Q: What surface does this nanobody cover on its target, a DUF3572 domain-containing protein from Haematobacter?

Target sequence: MQNERESAETLAIAALGWLAADEDRWQRYLGATGASAESVARSAREPELLAAVMDFLLTEDQLVMAFATDAGVRPEAVLRTRRLLPGGEALDWM

Starting nanobody: DVQLVESGGGLVQPGGSLRLSCAASESISSLYDMAWYRQGPGEQRELVAVIHILDITNYADSVKGRFTISRDNAKNMVYLLMSNLRPEDTAVYYCNRLSRKPWGQGTQVTVSS

Predicted starting complex, target first:
Amino acid sequence: MQNERESAETLAIAALGWLAADEDRWQRYLGATGASAESVARSAREPELLAAVMDFLLTEDQLVMAFATDAGVRPEAVLRTRRLLPGGEALDWM
Amino acid sequence: DVQLVESGGGLVQPGGSLRLSCAASESISSLYDMAWYRQGPGEQRELVAVIHILDITNYADSVKGRFTISRDNAKNMVYLLMSNLRPEDTAVYYCNRLSRKPWGQGTQVTVSS
Repeated sequence: MQNERESAETLAIAALGWLAADEDRWQRYLGATGASAESVARSAREPELLAAVMDFLLTEDQLVMAFATDAGVRPEAVLRTRRLLPGGEALDWM
Repeated sequence: DVQLVESGGGLVQPGGSLRLSCAASESISSLYDMAWYRQGPGEQRELVAVIHILDITNYADSVKGRFTISRDNAKNMVYLLMSNLRPEDTAVYYCNRLSRKPWGQGTQVTVSS
């Protein structure tokens, strides 16, 4: 639903901020994407970029658990958020 | 908006191979999940292959084991290597960010004797 999508986008924006707030996490994210901080900032509100951010978290259970703890959400919310963002239908392939 | 241009299509015999290319106008291929779609004659457009962040790849069952998606971030390119082609692979192929509508003209692949 539209309210669920907005909540998903809000959590994904928080996830991007959470990555950026820690130097080690941020450098790992930038290294993985080959991106500059400036290019990420230009696209930070695009749902397609936010979906890829959630995919980055989902590559490691430790990242999912750490983010969920810091954000005060259940770990299942991370995957649920990804399903609500663009391309969530492709998760059945993973 | 990012512009994406597909190329590399053509006429091939069954069992043949083709490599499709997708050129992006700016450095976006590593920031986003990227995908190839196709639309055959009289068919709905379908998702064929996805390449996620960290180059994790996934495929539709109909092409698994035959197609390989890849990318070259330095050149802003996404590729689809198609092997062991079948007549049912005949379609216009489109490249785009996952879940966005195809942007370009696509590239025609025809598999015929």

A: It covers a largely helical face. The target offers nonpolar side chains at Ala32, Leu49 and Phe56, acidic ones at Glu46, Glu48 and Asp55, a basic Arg82, and a tail ending in Trp93 and Met94. Numbering runs sequentially along each chain, without an antibody scheme. All structures and changes in binding described here are computed, and none is confirmed by measurement. Each candidate is built on and compared with the reference, the best design so far.

Q: What does Tyr32Asn/Leu54Gly do to the starting nanobody?

A: Tyr32, in CDR1, hydrogen-bonds to target Glu46 and lies against Glu48 and Leu49. The binder's Leu54, in CDR2, meets target Ala32 and Thr59. The candidate ranks far worse and cannot be placed reliably on the target. Both swaps shrink a contacting side chain, so either could be responsible.

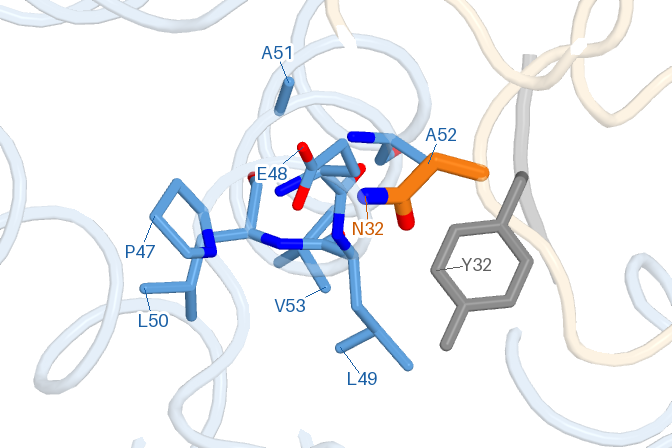
Tyr32Asn overlaid on the reference pose, with the old side chain gray, the new one orange, and target residues including Glu48 and Leu49 blue. Only one of the repeated predictions is pictured each time, with dashes for its possible hydrogen bonds; the discussion ignores those that don't recur across predictions.

Q: And Asp33Asn alone?

A: Asp33, in CDR1, forms a salt bridge with target Arg82 but also sits near the negative Asp55. Removing its charge is predicted to impair binding severely. No dependable complex emerges, which suggests that the salt bridge outweighs the repulsion.

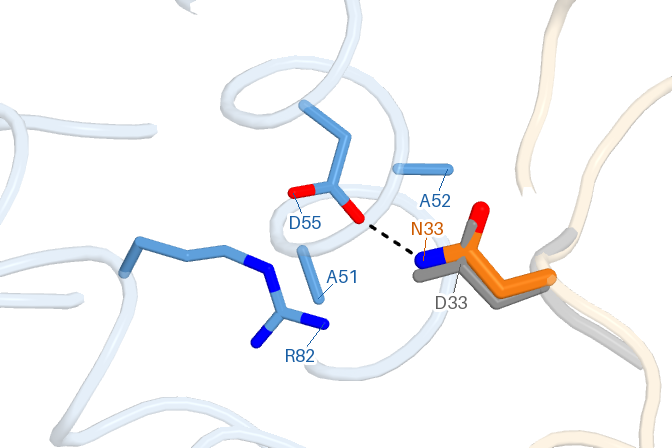
Asp33Asn beside target Ala52, Asp55 and Arg82.

Q: What about Tyr32Asp/Asp33Glu?

A: The tyrosine contacts target Glu46, Glu48 and Leu49, and the aspartate pairs with Arg82. The combination is predicted to be strongly deleterious, leaving the binding mode uncertain. An acid at position 32 may repel the target's glutamates, and a longer one at 33 may fit poorly.

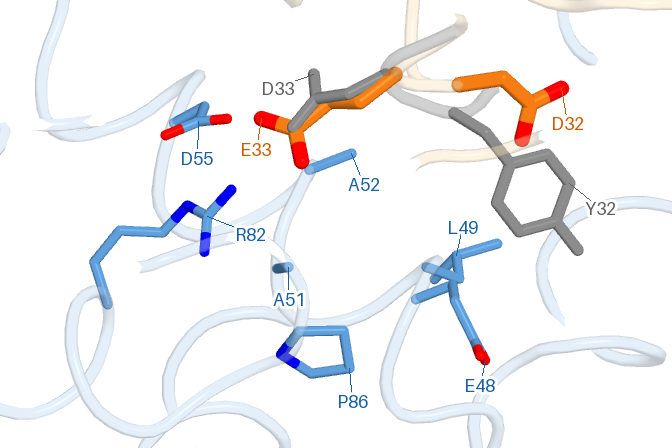
Tyr32Asp/Asp33Glu overlaid on the reference pose near target Glu48, Leu49, Asp55 and Arg82.

Q: How does Ile53Leu fare?

A: Ile53, in CDR2, rests against target Thr33, Asp55 and Phe56. Leucine ranks far worse, with no trustworthy placement. The two side chains are equal in size, so the position of the branch probably matters.

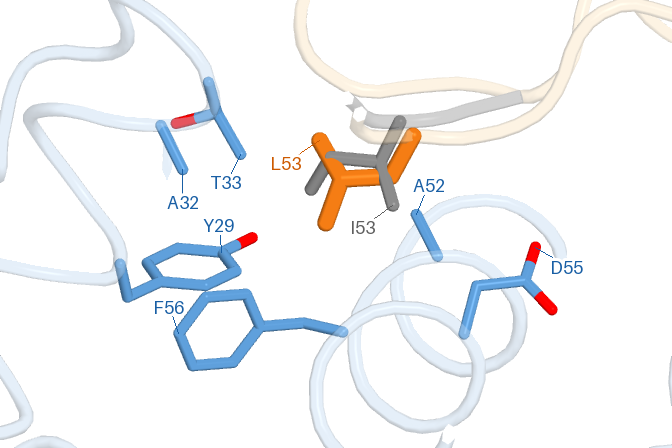
Ile53Leu among target Thr33, Asp55 and Phe56.

Q: What happens with Ile53Val/Leu98Met?

A: Ile53 has those same contacts, while Leu98, in CDR3, touches target Gly87. This pair is predicted to improve binding and becomes the reference. Valine keeps target Asp55 and Phe56 and trades Thr33 for Ala32, and methionine still meets Gly87. Binder Ser99 leaves target Pro86, Gly87 and Glu89 for Glu48. Valine may be tolerated because, like isoleucine, it branches next to the backbone, but neither swap can be credited alone.

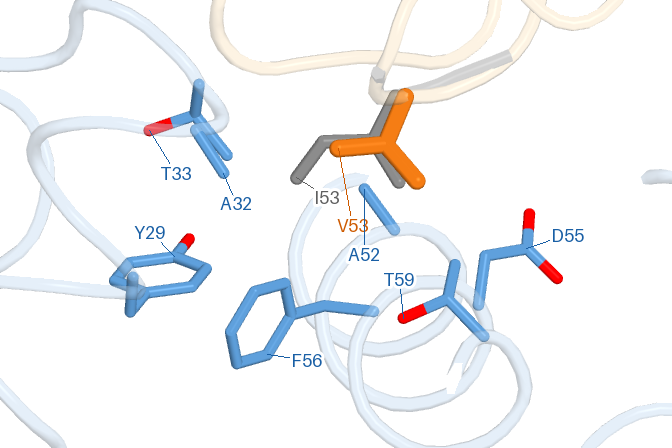
Ile53Val with target Ala32, Thr33, Asp55 and Phe56.

Q: And Val53Lys?

A: The valine sits against target Ala32, Asp55 and Phe56. Lysine is predicted to be highly deleterious, and no convincing complex forms. Despite the nearby acid, a long charged chain probably suits this partly nonpolar site poorly.

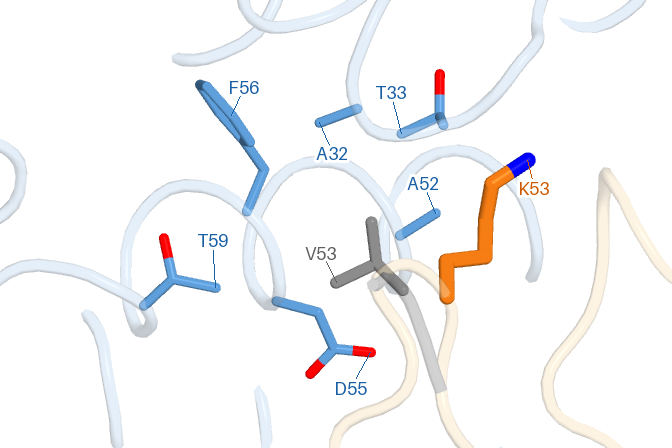
Val53Lys near target Ala32, Asp55 and Phe56.

Q: What does Tyr59Arg do?

A: Tyr59, in CDR2, only grazes target Trp93. The candidate ranks better and is carried forward. Arginine makes equally little contact. Elsewhere, binder Ser30 gains packing and a backbone hydrogen bond with target Thr33, and binder Met98 reaches target Pro86. Binder Arg97 and Ser99 lose their links to target Glu46 and Glu48, respectively. The contacts at position 59 do not explain the gain.

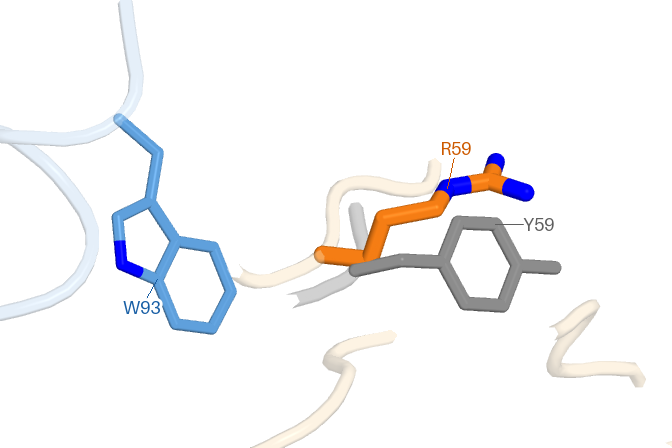
Tyr59Arg beside target Trp93.

Q: How about Ser29Leu/Tyr32Arg?

A: In CDR1, Ser29 brushes target Thr33 and Gly34. Binder Tyr32 now hydrogen-bonds to target Ser43 and Glu46 while lying against Glu46, Glu48 and Leu49. The swaps are predicted to impair binding greatly, and the pose is unresolved. Losing the aromatic ring is a plausible cause, though the leucine may contribute.

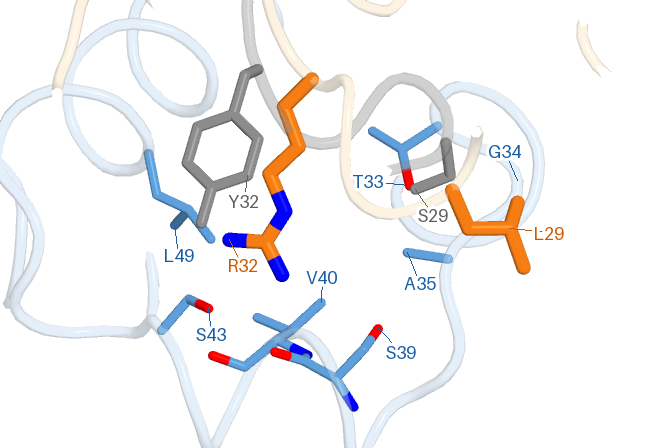
Ser29Leu/Tyr32Arg overlaid on the reference pose near target Thr33, Gly34, Ser43 and Leu49.

Q: What comes of Val53Ile/Asn58Lys?

A: Val53 contacts target Ala32, Asp55 and Phe56, and binder Asn58, in CDR2, leans on target Trp93. Together the swaps are predicted to be beneficial, giving a new reference. The restored isoleucine meets target Thr33, Ala52 and Phe56. Lysine keeps the Trp93 contact and hydrogen-bonds to the backbone of target Leu91, although binder Ser30 and Leu47 lose some contacts. Lysine's reach may help secure the target's tail, but its effect is not isolated.

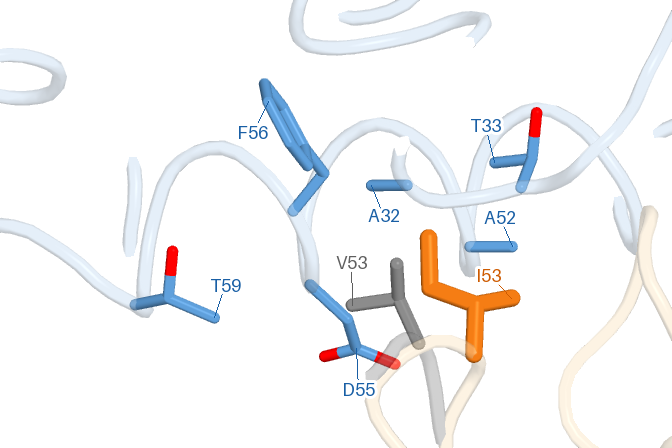
Val53Ile among target Thr33, Ala52 and Phe56.

Q: Where does Leu54Ala/Arg59Asn land?

A: Leu54 lies against target Ala32 and Thr59, while binder Arg59 skims target Trp93 and Met94. The candidate ranks far worse, and its position on the target is uncertain. Alanine may be too short to cover the surface that leucine does, though the second swap could share the blame.

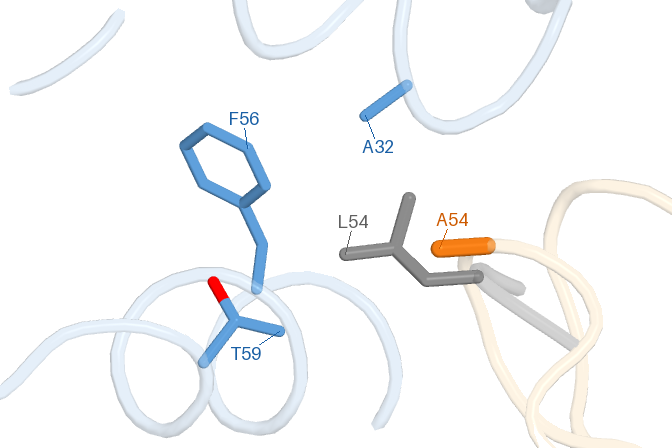
Leu54Ala near target Ala32, Phe56 and Thr59.

Q: And Ser30Asn?

A: Ser30, in CDR1, hydrogen-bonds to the backbone of target Thr33. Asparagine is predicted to improve binding and joins the reference. It hydrogen-bonds to the backbone of target Ala32, rests on Thr33 and pairs with it backbone to backbone. Binder Leu31, Val50 and Ile53 gain contacts with target Thr33, Ala90 and Ala32, respectively, while binder Leu54 loses Ala32. The longer amide probably reaches exposed backbone that serine cannot.

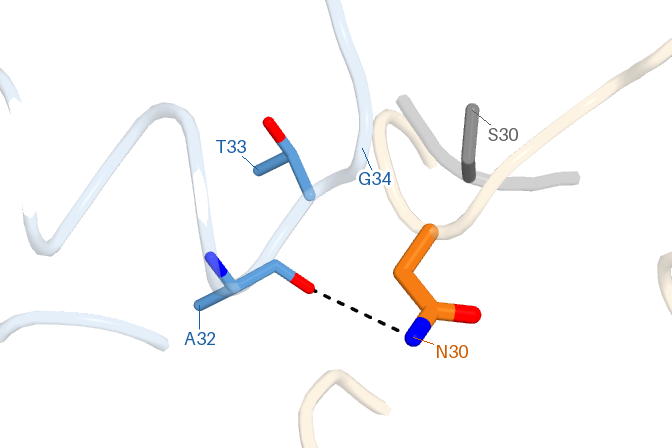
Ser30Asn beside target Ala32, Thr33 and Gly34.

Q: What is the effect of Lys58Pro/Arg100Lys?

A: Lys58 holds the backbone of target Leu91 and lies along Trp93 and Met94. Binder Arg100, in CDR3, forms salt bridges with target Glu46 and Glu48. The pair is predicted to be severely deleterious, yielding no reliable arrangement. Proline cannot donate lysine's hydrogen bond, and lysine may span two acids less well than arginine, so either swap could be costly.

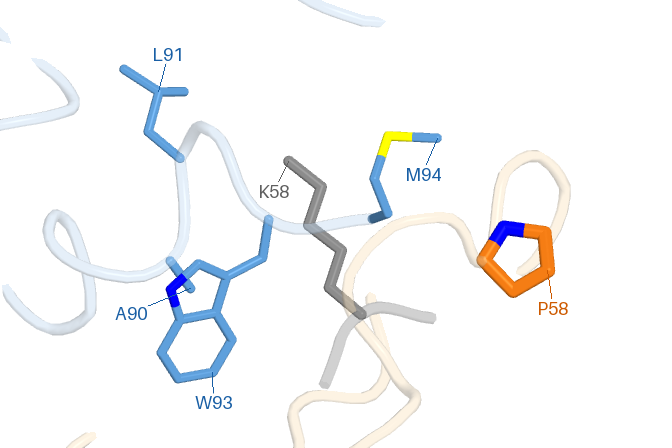
Lys58Pro overlaid on the reference pose near target Leu91, Trp93 and Met94.

Q: How does Leu54Gln compare?

A: In this reference, Leu54 makes only glancing contact with target Thr59. Glutamine ranks far worse. It settles against target Ala32 and Phe56, but binder Val50 and His52 come away from target Ala90 and Asp55, and binder Lys58 loses its hydrogen bond. Placing a polar amide against nonpolar groups may cost more than the added contact returns.

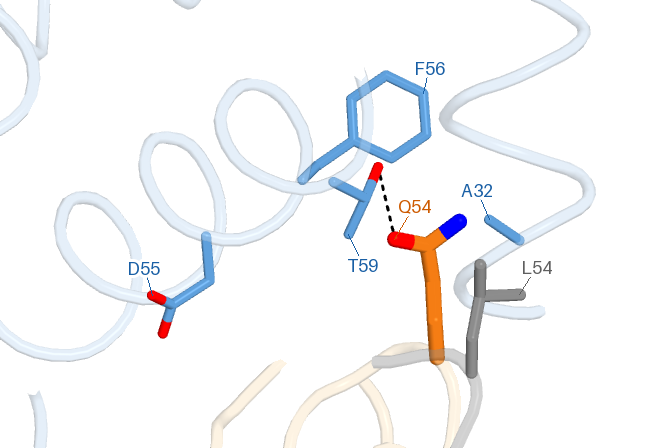
Leu54Gln with target Ala32, Phe56 and Thr59.

Q: What about Asn30Gly/Asp33Asn?

A: Asn30 bonds to the target backbone at Ala32 and Thr33. Binder Asp33 touches target Ala52 and pairs with Arg82, close to Asp55. These swaps are predicted to impair binding. Glycine hardly reaches the target, and the new Asn33 gives up the salt bridge for a hydrogen bond to target Asp55. That bond apparently does not make up for what the two positions lose.

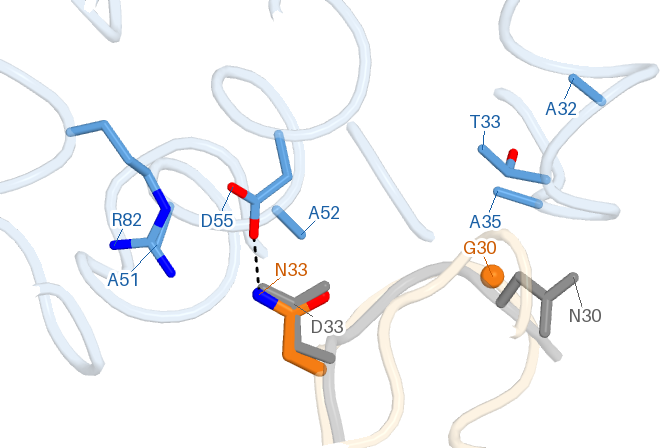
Asn30Gly/Asp33Asn near target Ala32, Thr33, Asp55 and Arg82.

Q: And Val50Ala/Arg59Ser?

A: Val50, in CDR2, rests on target Ala90, and binder Arg59 just brushes target Trp93 and Met94. The combination is predicted to be strongly deleterious. Alanine makes no lasting contact, serine only skims Trp93, and binder Lys58 loses target Met94. Lost nonpolar packing at position 50 is a plausible cause, but the two effects cannot be separated.

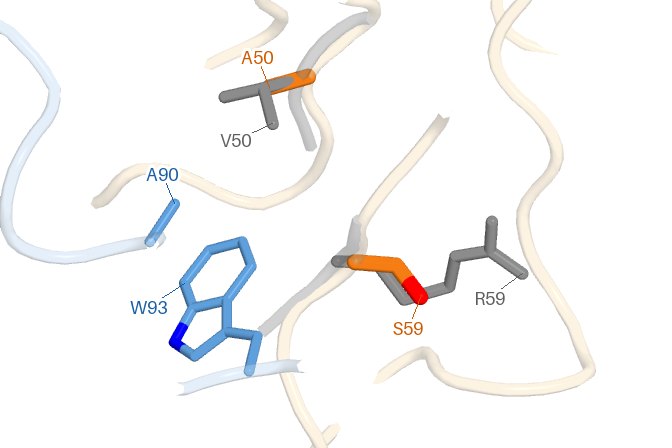
Val50Ala/Arg59Ser beside target Ala90 and Trp93.

Q: What does Asn30His do?

A: The asparagine hydrogen-bonds to the backbone of target Ala32 and Thr33. Histidine is predicted to impair binding sharply. It merely grazes target Thr33 and Ala35, the nanobody shifts, and binder Leu31, Val50 and Ile53 lose the contacts that came with Asn30. The ring is probably too bulky to reproduce the amide's bonding geometry.

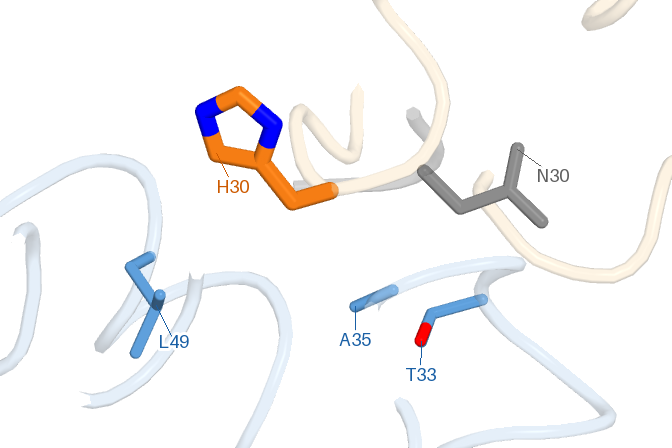
Asn30His near target Thr33, Ala35 and Leu49, with the reference binder overlaid on the new pose.

Q: How does Leu31Asn fare?

A: Leu31, in CDR1, touches target Thr33 and Leu49. The candidate ranks far worse. Asparagine keeps only Leu49, and several CDR2 contacts rearrange. As at position 54, an amide seems a poor substitute for leucine beside a nonpolar patch.

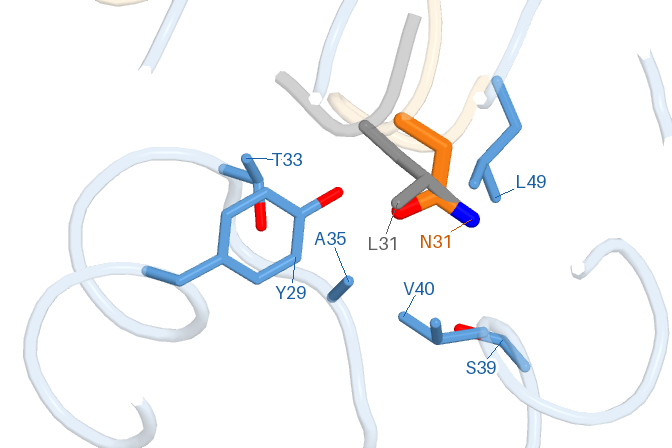
Leu31Asn among target Thr33, Ala35, Val40 and Leu49.

Q: What happens with Ile56Thr/Lys58Arg?

A: Ile56, in CDR2, scarcely meets target Thr59. Binder Lys58 bonds to the backbone of target Leu91 and contacts Trp93 and Met94. The candidate ranks worse. Threonine has no consistent partner, and arginine lies against target Ala90, Leu91 and Trp93 without the hydrogen bond. Positive charge alone may not suffice at position 58, though the threonine could also matter.

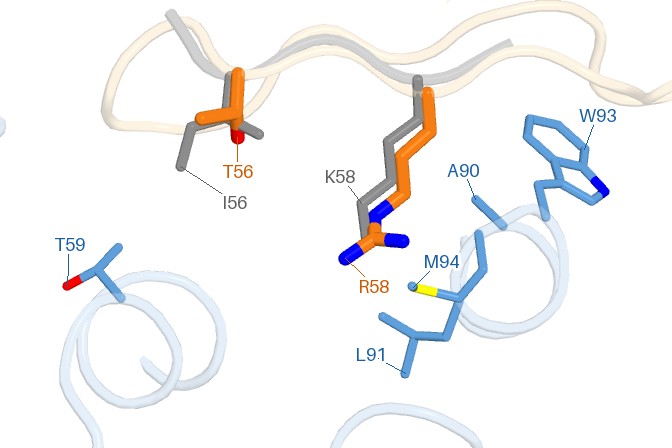
Ile56Thr/Lys58Arg with target Thr59, Ala90, Leu91 and Trp93.

Q: And Asn30Arg/Asp33Arg?

A: Asn30 engages the target backbone at Ala32 and Thr33, and binder Asp33 pairs with target Arg82. The swaps are predicted to be highly deleterious, with no credible placement. Arginine at 33 could pair with target Asp55 but would likely repel Arg82, and at 30 it may be too large.

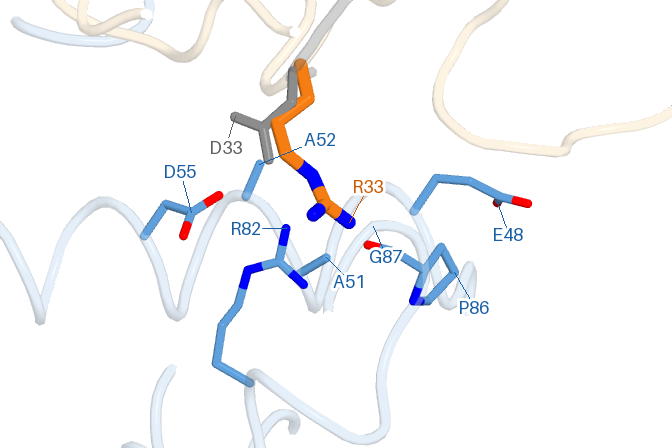
Asp33Arg overlaid on the reference pose near target Ala52, Asp55 and Arg82.

Q: Which design is best overall?

A: It is the reference reached with Ser30Asn, which carries Ser30Asn/Asn58Lys/Tyr59Arg/Leu98Met, with position 53 back at isoleucine. It ranks far better than the start, and its interface is predicted with confidence.

Final nanobody: DVQLVESGGGLVQPGGSLRLSCAASESISNLYDMAWYRQGPGEQRELVAVIHILDITKRADSVKGRFTISRDNAKNMVYLLMSNLRPEDTAVYYCNRMSRKPWGQGTQVTVSS

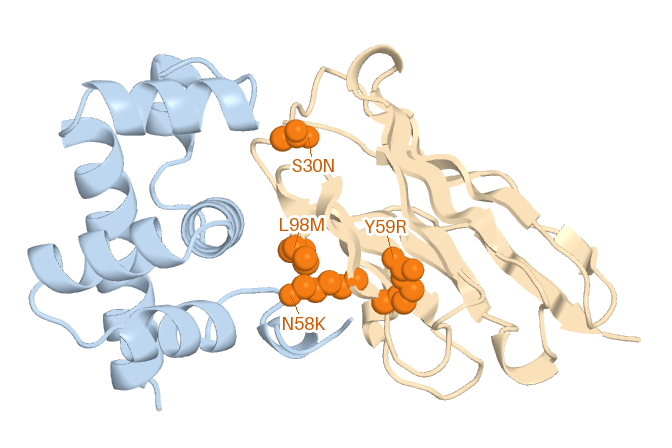
The whole final complex, with the target pale blue, the binder pale orange, and side chains that differ from the start as orange spheres.

Q: What does this target want from a binder?

A: The predictions favor a closely fitted CDR1. That means a small amide at binder position 30 for the target backbone at Ala32 and Thr33, leucine at 31 against target Leu49, and aspartate at 33 facing target Arg82. Tyrosine at 32 appears suited to target Glu46 and Leu49, though it is only ever replaced alongside another swap.

In CDR2, they favor isoleucine or valine at 53 against target Phe56, and leucine at 54. Paired swaps suggest, less firmly, valine at 50 and lysine at 58 for the target's tail, and arginine at 100 in CDR3 for target Glu46 and Glu48. Binder Arg59 is favored without a clear structural reason, and Met98 is at least tolerated.

They argue against polar or charged groups at the nonpolar positions, leucine at 53, bulk at 30, and neutralizing or reversing the charge at 33. Even a swap that keeps size or adds contacts can rank far worse on this surface.